The chemical problem at this site on the SHOCT domain-containing protein from the TACK group was to cover a greasy helical surface bordered by acidic and basic side chains, without burying a charge that had no partner. Every structure here was computed, and each effect on binding reflects a prediction model's assessment of the interface rather than a measurement.

Target sequence: MSTDEIEAGIRALERRKKELEDSFDSLERKRKSGEVSEDEYQSERKKIEREFVEVMDRLAQYRFQRSGFSG

Starting antibody Fv, numbered sequentially along each chain: VH: QVQLQQSGAELMKPGASVKISCKATGYTFTSYFMAWVKQRPGHGLEWIGEIYLGDGNTNYNEKFKGKATFTADTSSNTAYMQLSSLTSEDSAVYYCARIKKLSRLFDYWGQGTTLTVSS VL: DIQMTQTTSSLSASLGDRVTISCRASQDVGILLNWYQQKPDGTVKLLIYYAVFLQSGVPSRFSGSGSGTDYSLTISNLEQEDIATYFCQQIKSDNYTFGGGTKLEIK

In silico complex, binder last:
């Protein structure tokens, strides 16, 4: 994978990370206002958290590739 | 500058209750969880639980249910932990720590509050 | 509950050494592992998050590695200010648990 492909992947994951952070903030506001039930909140929170972990895991993999490990 | 300032050391008798405070400055208090962590010599660090400062929702480690109670005052940006029915096992240093809600990072810690329970 | 084990409770090393501190989880925690430094005066700060990411303001001589159940914190070029106790923590489960700590002393 080229340096340009690694950097593009990192940028895409950083964008997704921010989107997930914004989604979580939106969900928290809906919980506070009563717009979502506690069950809906917990279900959506778990989905956002799981994808956030996947994004961070992929970012860690790209960081490893960017450091130039070829072996 | 994010800062968590805890109340001072406490010397208590068995059976009493104590309330430890954690005043937050430098960030939006209601946008984070506050965790409480216990440290006894030889026992490492134990997570007691957390409170979401936006709505007051709490999560407790089962080991500490009935022992610890979390509250917060958003007008003073202060979180509290009350420990009830104190015993010598409650003698420890207690920390508050901010949790980044989605990422679960304990990124800033208070200075610690030493509690000594002795007869 | 997920148990975190740091089998080395204390470690002595010389200034300039490379030191590795180990942490083992009782089950796979993926990248959901953090490292903390507790100085002798009791102050605690986050060093490494998600196993490998260096927290802002932490010197680059600190690094983290590992996956699954086996994790390491490495300090290269050990300095006097690195005298501390180091704790790992898993954040996979809702009951966050810490390792027992590894106290680092400099000869």
């Amino acid at each position: 994978m080229s340096t340009d492909e690694i950097e593009a992947g990192i940028r895409a994951l950083e964008r997704r990370k921010k989107e997930l952070e914004d989604s979580f903030d939106s969900l928290e506001r809906k919980r506070k206002s009563g717009e979502v039930s506690e069950d809906e909140y917990q279900s959506e929170r778990k989905k956002i958290e799981r994808e956030f972990v996947e994004v961070m895991d992929r970012l860690a993999q790209y960081r490893f590739q960017r450091s130039g490990f070829s072996g | 500058q994010v800062q968590l300032q805890q109340s001072g050391a406490e010397l208590m008798k068995p059976g009493a209750s104590v309330k430890i405070s954690c005043k937050a400055t430098g960030y939006t208090f209601t946008s984070y969880f506050m965790a409480w962590v216990k440290q006894r010599p030889g026992h490492g660090l134990e997570w007691i639980g957390e409170i979401y400062l936006g709505d007051g929702n709490t999560n407790y480690n089962e080991k500490f249910k009935g022992k610890a109670t979390f509250t917060a005052d958003t007008s003073s940006n202060t979180a509290y932990m009350q420990l009830s029915s104190l015993t010598s096992e409650d003698s420890a240093v207690y920390y508050c720590a901010r949790i980044k809600k989605l990422s679960r990072l304990f990124d800033y810690w208070g200075q610690g509050t030493t509690l000594t329970v002795s007869s | 509950d997920i148990q975190m084990t740091q089998t080395t409770s204390s470690l002595s090393a010389s200034l300039g050494d490379r030191v590795t501190i180990s942490c083992r989880a009782s089950q796979d925690v993926g990248i959901l592992l953090n490292w903390y430094q507790q100085k002798p005066d009791g102050t605690v700060k986050l060093l490494i998050y998600y196993a490998v990411f260096l927290q802002s303001g932490v010197p680059s001589r600190f690094s983290g590695s590992g996956s699954g159940t086996d994790y390491s914190l490495t300090i290269s070029n050990l300095e006097q200010e690195d005298i501390a106790t180091y704790f790992c923590q898993q954040i996979k489960s809702d009951n966050y648990t810490f390792g027992g700590g590894t106290k680092l002393e400099i000869k």

Residues labelled VH or VL belong to the antibody, and unlabelled ones to the target. Initially, VH Leu102 lay against Leu20, Glu21, Phe24, Ile48, Glu49 and Phe52, while VL Ile31, Leu32, Tyr50 and Phe53 covered the helix from Phe52 to Arg63. Each variant was built on and compared with the template, the best design so far.

## Variant 1

Change: VH G54P and VL F53Y. Predicted hold on the target: tighter. VL Phe53 had rested on Met56, Leu59, Ala60 and Arg63. In a shifted pose, the tyrosine lay on Asp57 and Ala60 and hydrogen-bonded to Asp57's side chain and backbone. VH Pro54 made no lasting contact, so the new hydroxyl was the likelier contributor. Both mutations entered the template.

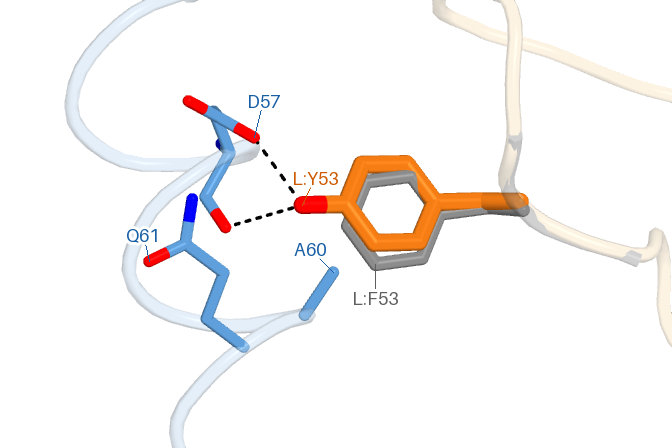
VL F53Y near Asp57, Ala60 and Gln61, with the old binder overlaid on the new pose, the old side chain gray, the new one orange and target residues blue. These views use one predicted model apiece and draw its polar contacts as dashes; the discussion ignores those that don't recur across predictions.

## Variant 2

Predicted binding with VH D55N and VL Y53F worsened. VH Asn55 replaced a like-charge encounter with Glu28 by a hydrogen bond, which looked helpful. VL Phe53 still touched Asp57 and Ala60 but lost its hydrogen bonds, again suggesting that the hydroxyl mattered.

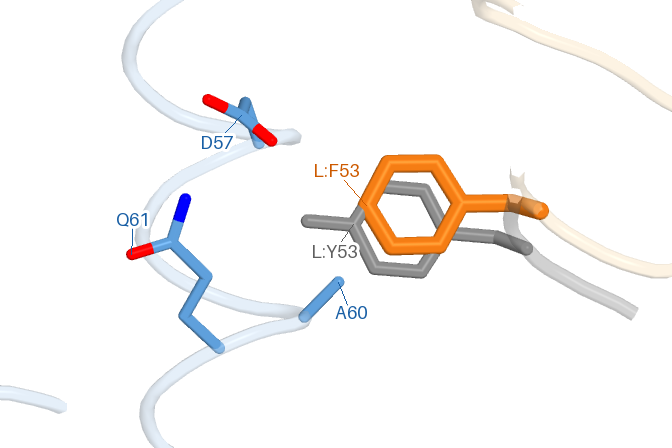
VL Y53F beside Asp57, Ala60 and Gln61.

## Variant 3

With VH L102F and VL Y53I, affinity was expected to fall sharply. No reliable pose emerged. Phenylalanine may have been too bulky for the leucine's place among Phe24, Ile48 and Phe52, and isoleucine lacked tyrosine's hydroxyl, but the two effects could not be separated.

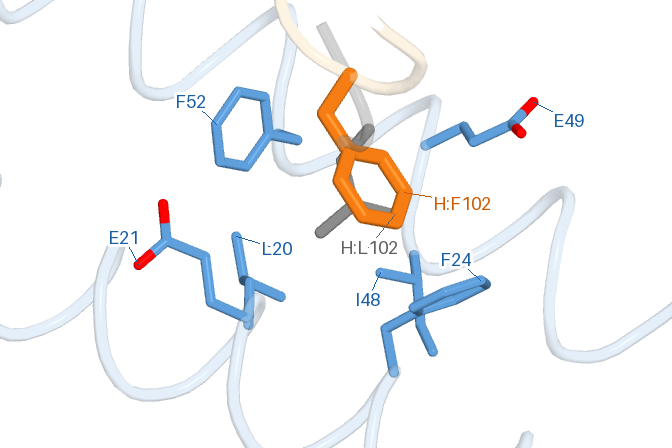
VH L102F among Leu20, Phe24, Ile48 and Phe52.

## Variant 4

Change: VH S31D and VH P54D. Modelled grip: tighter. Neither position had held the target before, and the local contacts did not explain the gain: VH Asp31 found no steady partner, and VH Asp54 sat near the like-charged Glu28. The pose moved, however, restoring VH Asp55's salt bridge with Arg31 and VL Tyr50's packing on Phe52, while VL Tyr53 now bonded to the backbone of Met56 and Ala60. This became the template.

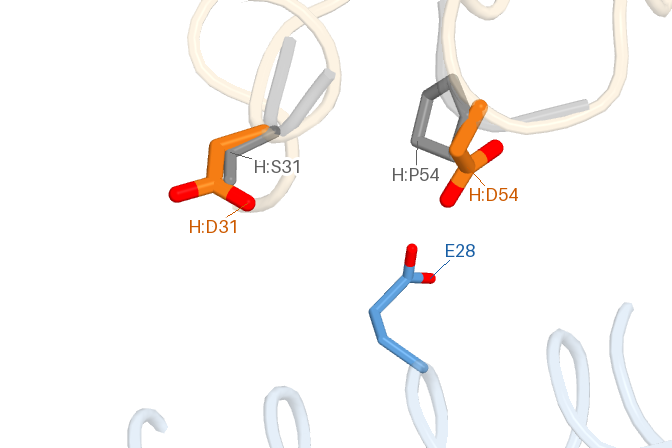
VH P54D and S31D with Glu28, the old binder overlaid on the new pose.

## Variant 5

Computed binding with VH Y52F and VL Y53K worsened greatly. VH Phe52 packed on Glu28, where the tyrosine had only grazed Arg31. VL Lys53 gave up the ring's packing and backbone hydrogen bonds and brought a positive charge near Arg63, a plausible source of repulsion. The pose shifted, and VL Tyr50 left Phe52.

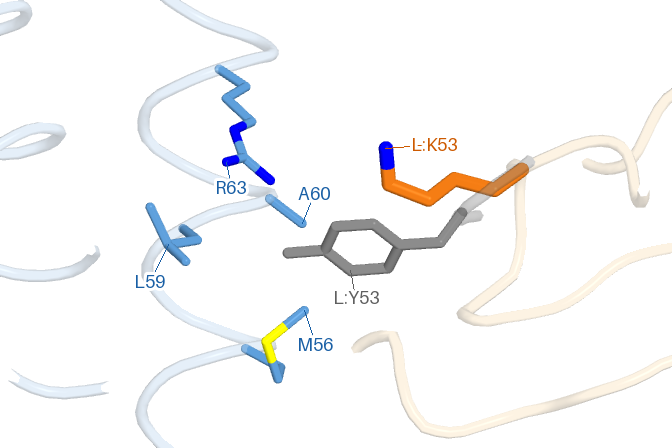
VL Y53K near Met56, Leu59, Ala60 and Arg63.

## Variant 6

With VH D31S and VH I99V, affinity was predicted to stay about level. Neither position had a steady target contact before or after, so the VH Asp31 charge apparently added little here. The template stood.

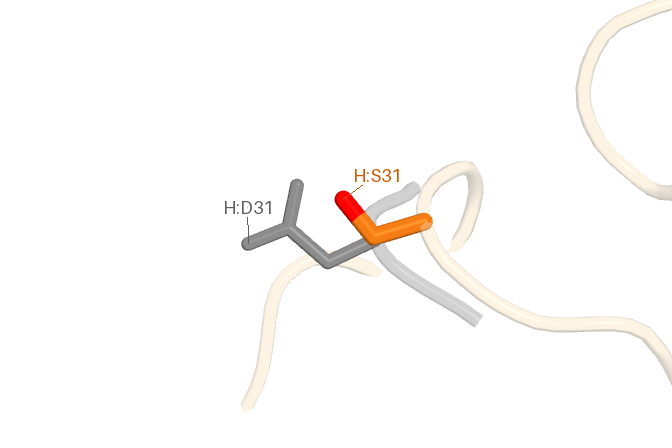
VH D31S, with no target residue close enough to draw.

## Variant 7

Change: VH Y52N and VH D55N. Predicted hold: tighter. VH position 52 only brushed Arg31 with either residue, and VH Asn55 traded a salt bridge with Arg31 for a glancing touch. These contacts offered no explanation, though a smaller, less acidic loop may have sat more easily near Glu28. Both mutations joined the template, in which VH Asp31 now paired with Lys32.

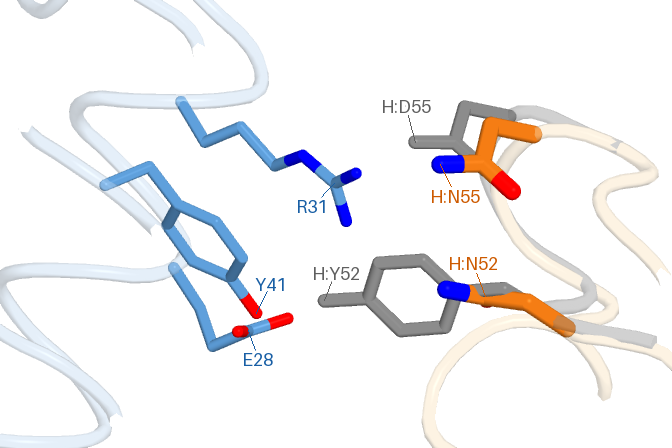
VH Y52N and D55N near Glu28, Arg31 and Tyr41.

## Variant 8

Modelled binding with VL I31V and VL A51V deteriorated sharply. VL Ile31 had spanned Val53, Met56 and Asp57, and the shorter valine no longer reached Val53. VL Val51, like the alanine, made no stable contact, but its branching could have disturbed the loop carrying both VL tyrosines.

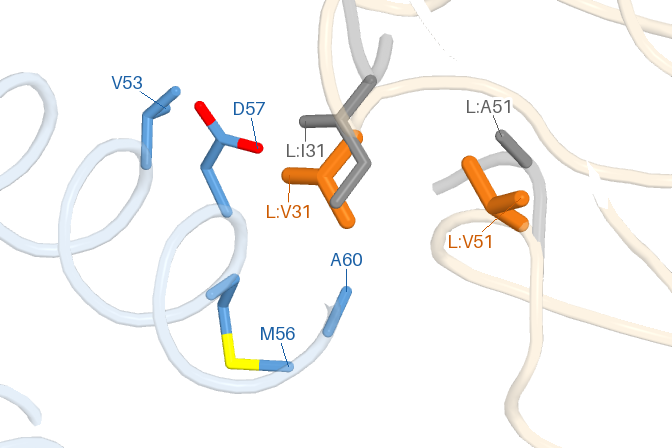
VL I31V and A51V facing Val53, Met56, Asp57 and Ala60.

## Variant 9

With VH N55H and VL Y50F, expected affinity dropped steeply. VH His55 packed on Arg31, which asparagine had merely brushed, and VH Asp54 lost touch with Lys32. VL Phe50 kept the tyrosine's contacts with Phe52 and Met56. So little changed that the size of the loss went unexplained.

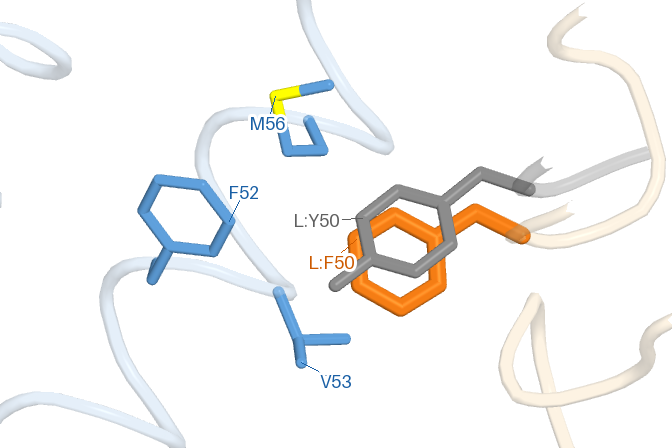
VL Y50F against Phe52, Val53 and Met56.

## Variant 10

Change: VH T30D and VH D31Y. Predicted hold: essentially unchanged. VH Tyr31 dropped the salt bridge with Lys32, and the previously idle VH position 30 picked it up. The flexible lysine seemed to accept a carboxylate from either position. The template was kept.

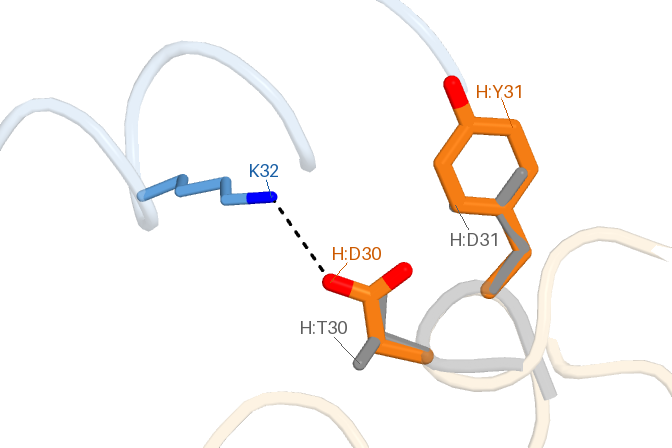
VH T30D and D31Y near Lys32.

## Variant 11

Predicted binding with VL Y50P and VL Y53R became much worse. In an altered pose, VL Pro50 touched Val53 instead of Phe52 and Met56. VL Arg53 kept Ala60 and formed a salt bridge with Asp57, but lost the backbone hydrogen bonds. An exposed ion pair was probably poor compensation for two aromatic rings.

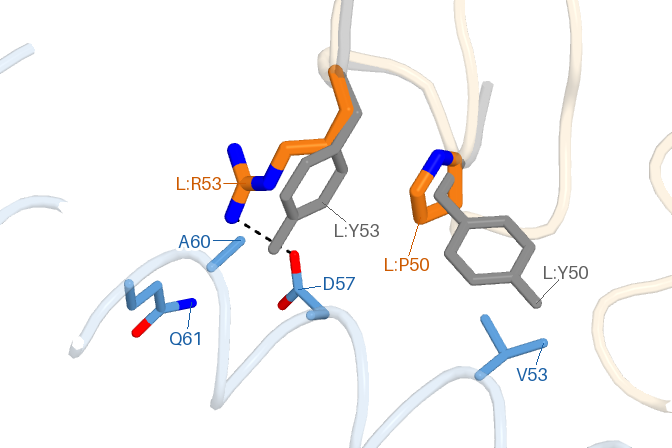
VL Y53R and Y50P near Val53, Asp57 and Ala60, the old binder overlaid on the new pose.

## Variant 12

With VH S103N and VL L32Y, computed affinity decreased. VH Asn103 only skimmed the target, much as serine had, and VL Tyr32 packed on Val53 like the leucine. Despite new contacts nearby, VH Leu102 lost Glu49, so the extra bulk may have unsettled it.

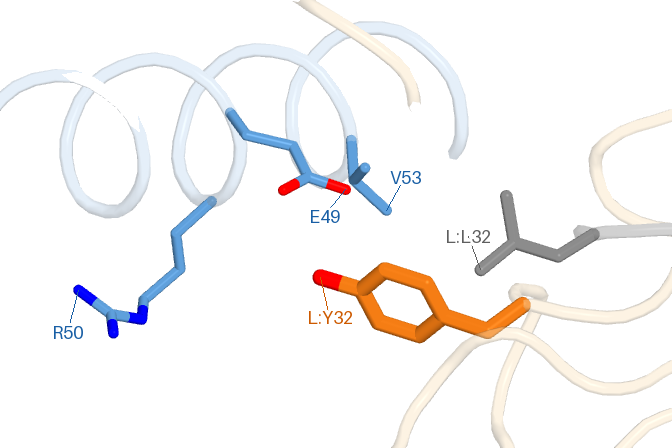
VL L32Y beside Glu49, Arg50 and Val53.

## Variant 13

Change: VH T30W and VL Y50I. Modelled grip: far looser. VH Trp30, like threonine, found no lasting partner. VL Ile50 touched Val53 and Met56 but missed Phe52, and as the pose moved, VL Tyr53 lost its bond to the Met56 backbone. Hydrophobicity alone apparently could not replace the tyrosine's shape and reach.

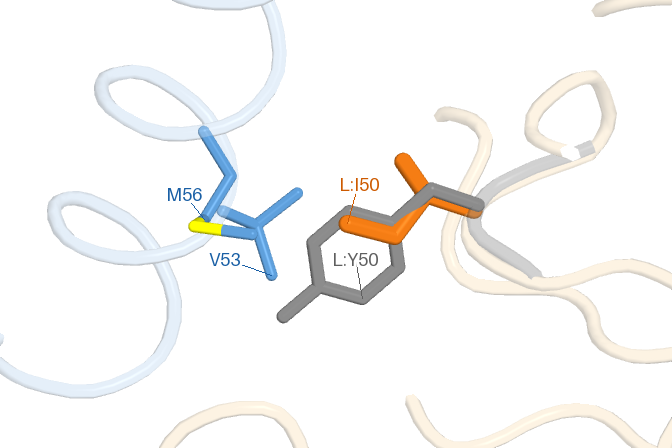
VL Y50I near Val53 and Met56, the old binder overlaid on the new pose.

## Variant 14

Computed binding with VH L102Q and VL Y53T worsened severely. The complex could not be modelled with confidence. Glutamine would have put a polar amide between Phe24 and Phe52, and threonine was probably too short to reproduce the tyrosine's bonds. Either could have been responsible.

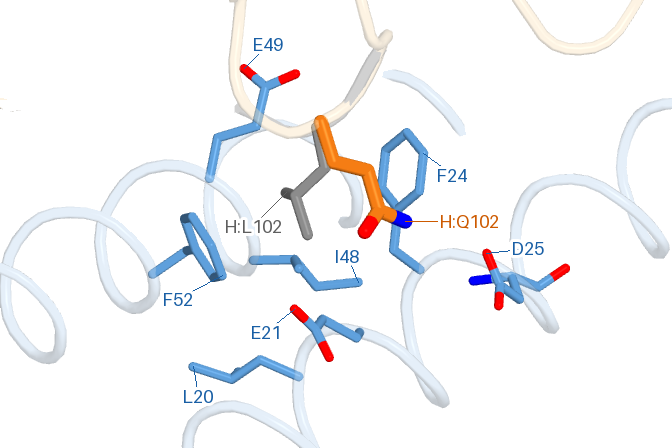
VH L102Q laid onto the template's pose, among Leu20, Phe24, Ile48 and Phe52.

## Variant 15

With VH N55D and VH K100S, expected affinity stayed put. VH Asp55 regained the salt bridge with Arg31, while VH position 100 remained without a steady contact. That bridge seemed to be worth little, hinting that variant 7 owed more to VH Y52N. The template did not change.

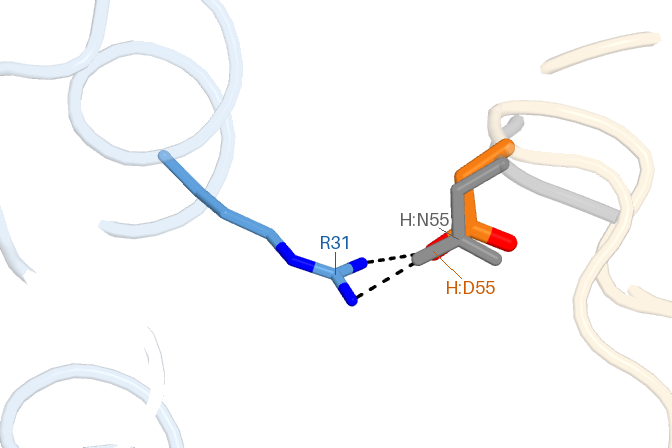
VH N55D beside Arg31.

## Variant 16

Change: VH D31E and VH N52Y. Predicted hold: looser. VH Glu31 kept the charge but lost the Lys32 bridge. VH Tyr52 grazed Gln42 and Arg45 rather than Arg31, VH Asp54 moved from Lys32 to Arg31, and VH Lys101 came near that same arginine. The result fitted a preference for the smaller asparagine, without isolating it.

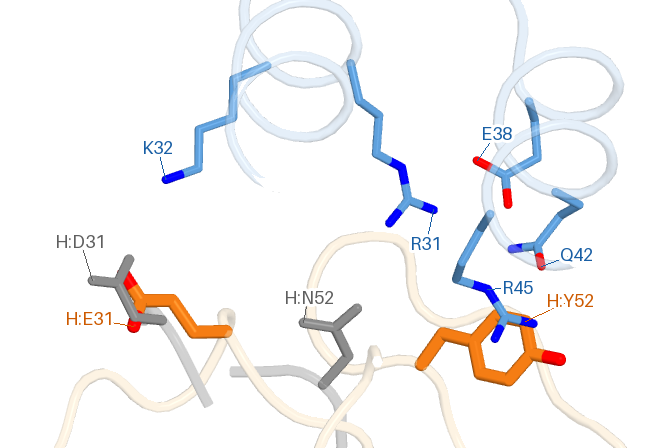
VH N52Y and D31E with Arg31, Lys32, Gln42 and Arg45.

## The overall best

Variant 7 finished on top, with a confidently modelled interface and much better predicted binding than the start. It carried VH S31D, Y52N, G54D and D55N, plus VL F53Y.

Final sequence: VH: QVQLQQSGAELMKPGASVKISCKATGYTFTDYFMAWVKQRPGHGLEWIGEINLDNGNTNYNEKFKGKATFTADTSSNTAYMQLSSLTSEDSAVYYCARIKKLSRLFDYWGQGTTLTVSS VL: DIQMTQTTSSLSASLGDRVTISCRASQDVGILLNWYQQKPDGTVKLLIYYAVYLQSGVPSRFSGSGSGTDYSLTISNLEQEDIATYFCQQIKSDNYTFGGGTKLEIK

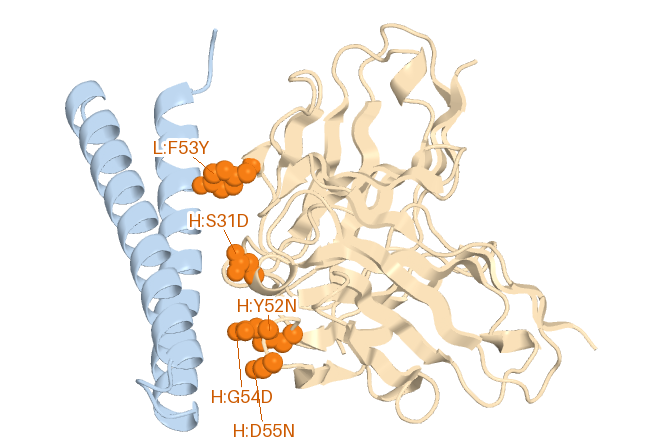
The final complex, with the target pale blue, the binder pale orange and side chains that differ from the start as orange spheres.

## What the target wanted

The predictions favored a compact hydrophobic center: VH Leu102 against Phe24 and Phe52, VL Ile31 and Leu32 on Val53, and VL Tyr50 across Phe52 and Met56. Beside these, VL position 53 did best as tyrosine, which could both pack on Met56 and Ala60 and hydrogen-bond to the helix backbone. Every variant that altered these positions from those residues scored as a weaker predicted binder, though mutations always came in pairs, leaving individual blame uncertain.

At the charged edge, the models favored small polar residues: asparagine at VH 52, aspartate at VH 54, and either one at VH 55. VH Lys101 packed on Phe24 and paired with Glu28, but was never varied, while an acid at VH 30 or 31 could meet Lys32. The predictions argued against a bulkier or polar residue at VH 102, shortening VL Ile31, and trading either VL tyrosine for a charged, aliphatic or hydroxyl-free side chain. Extra salt bridges did not reliably help.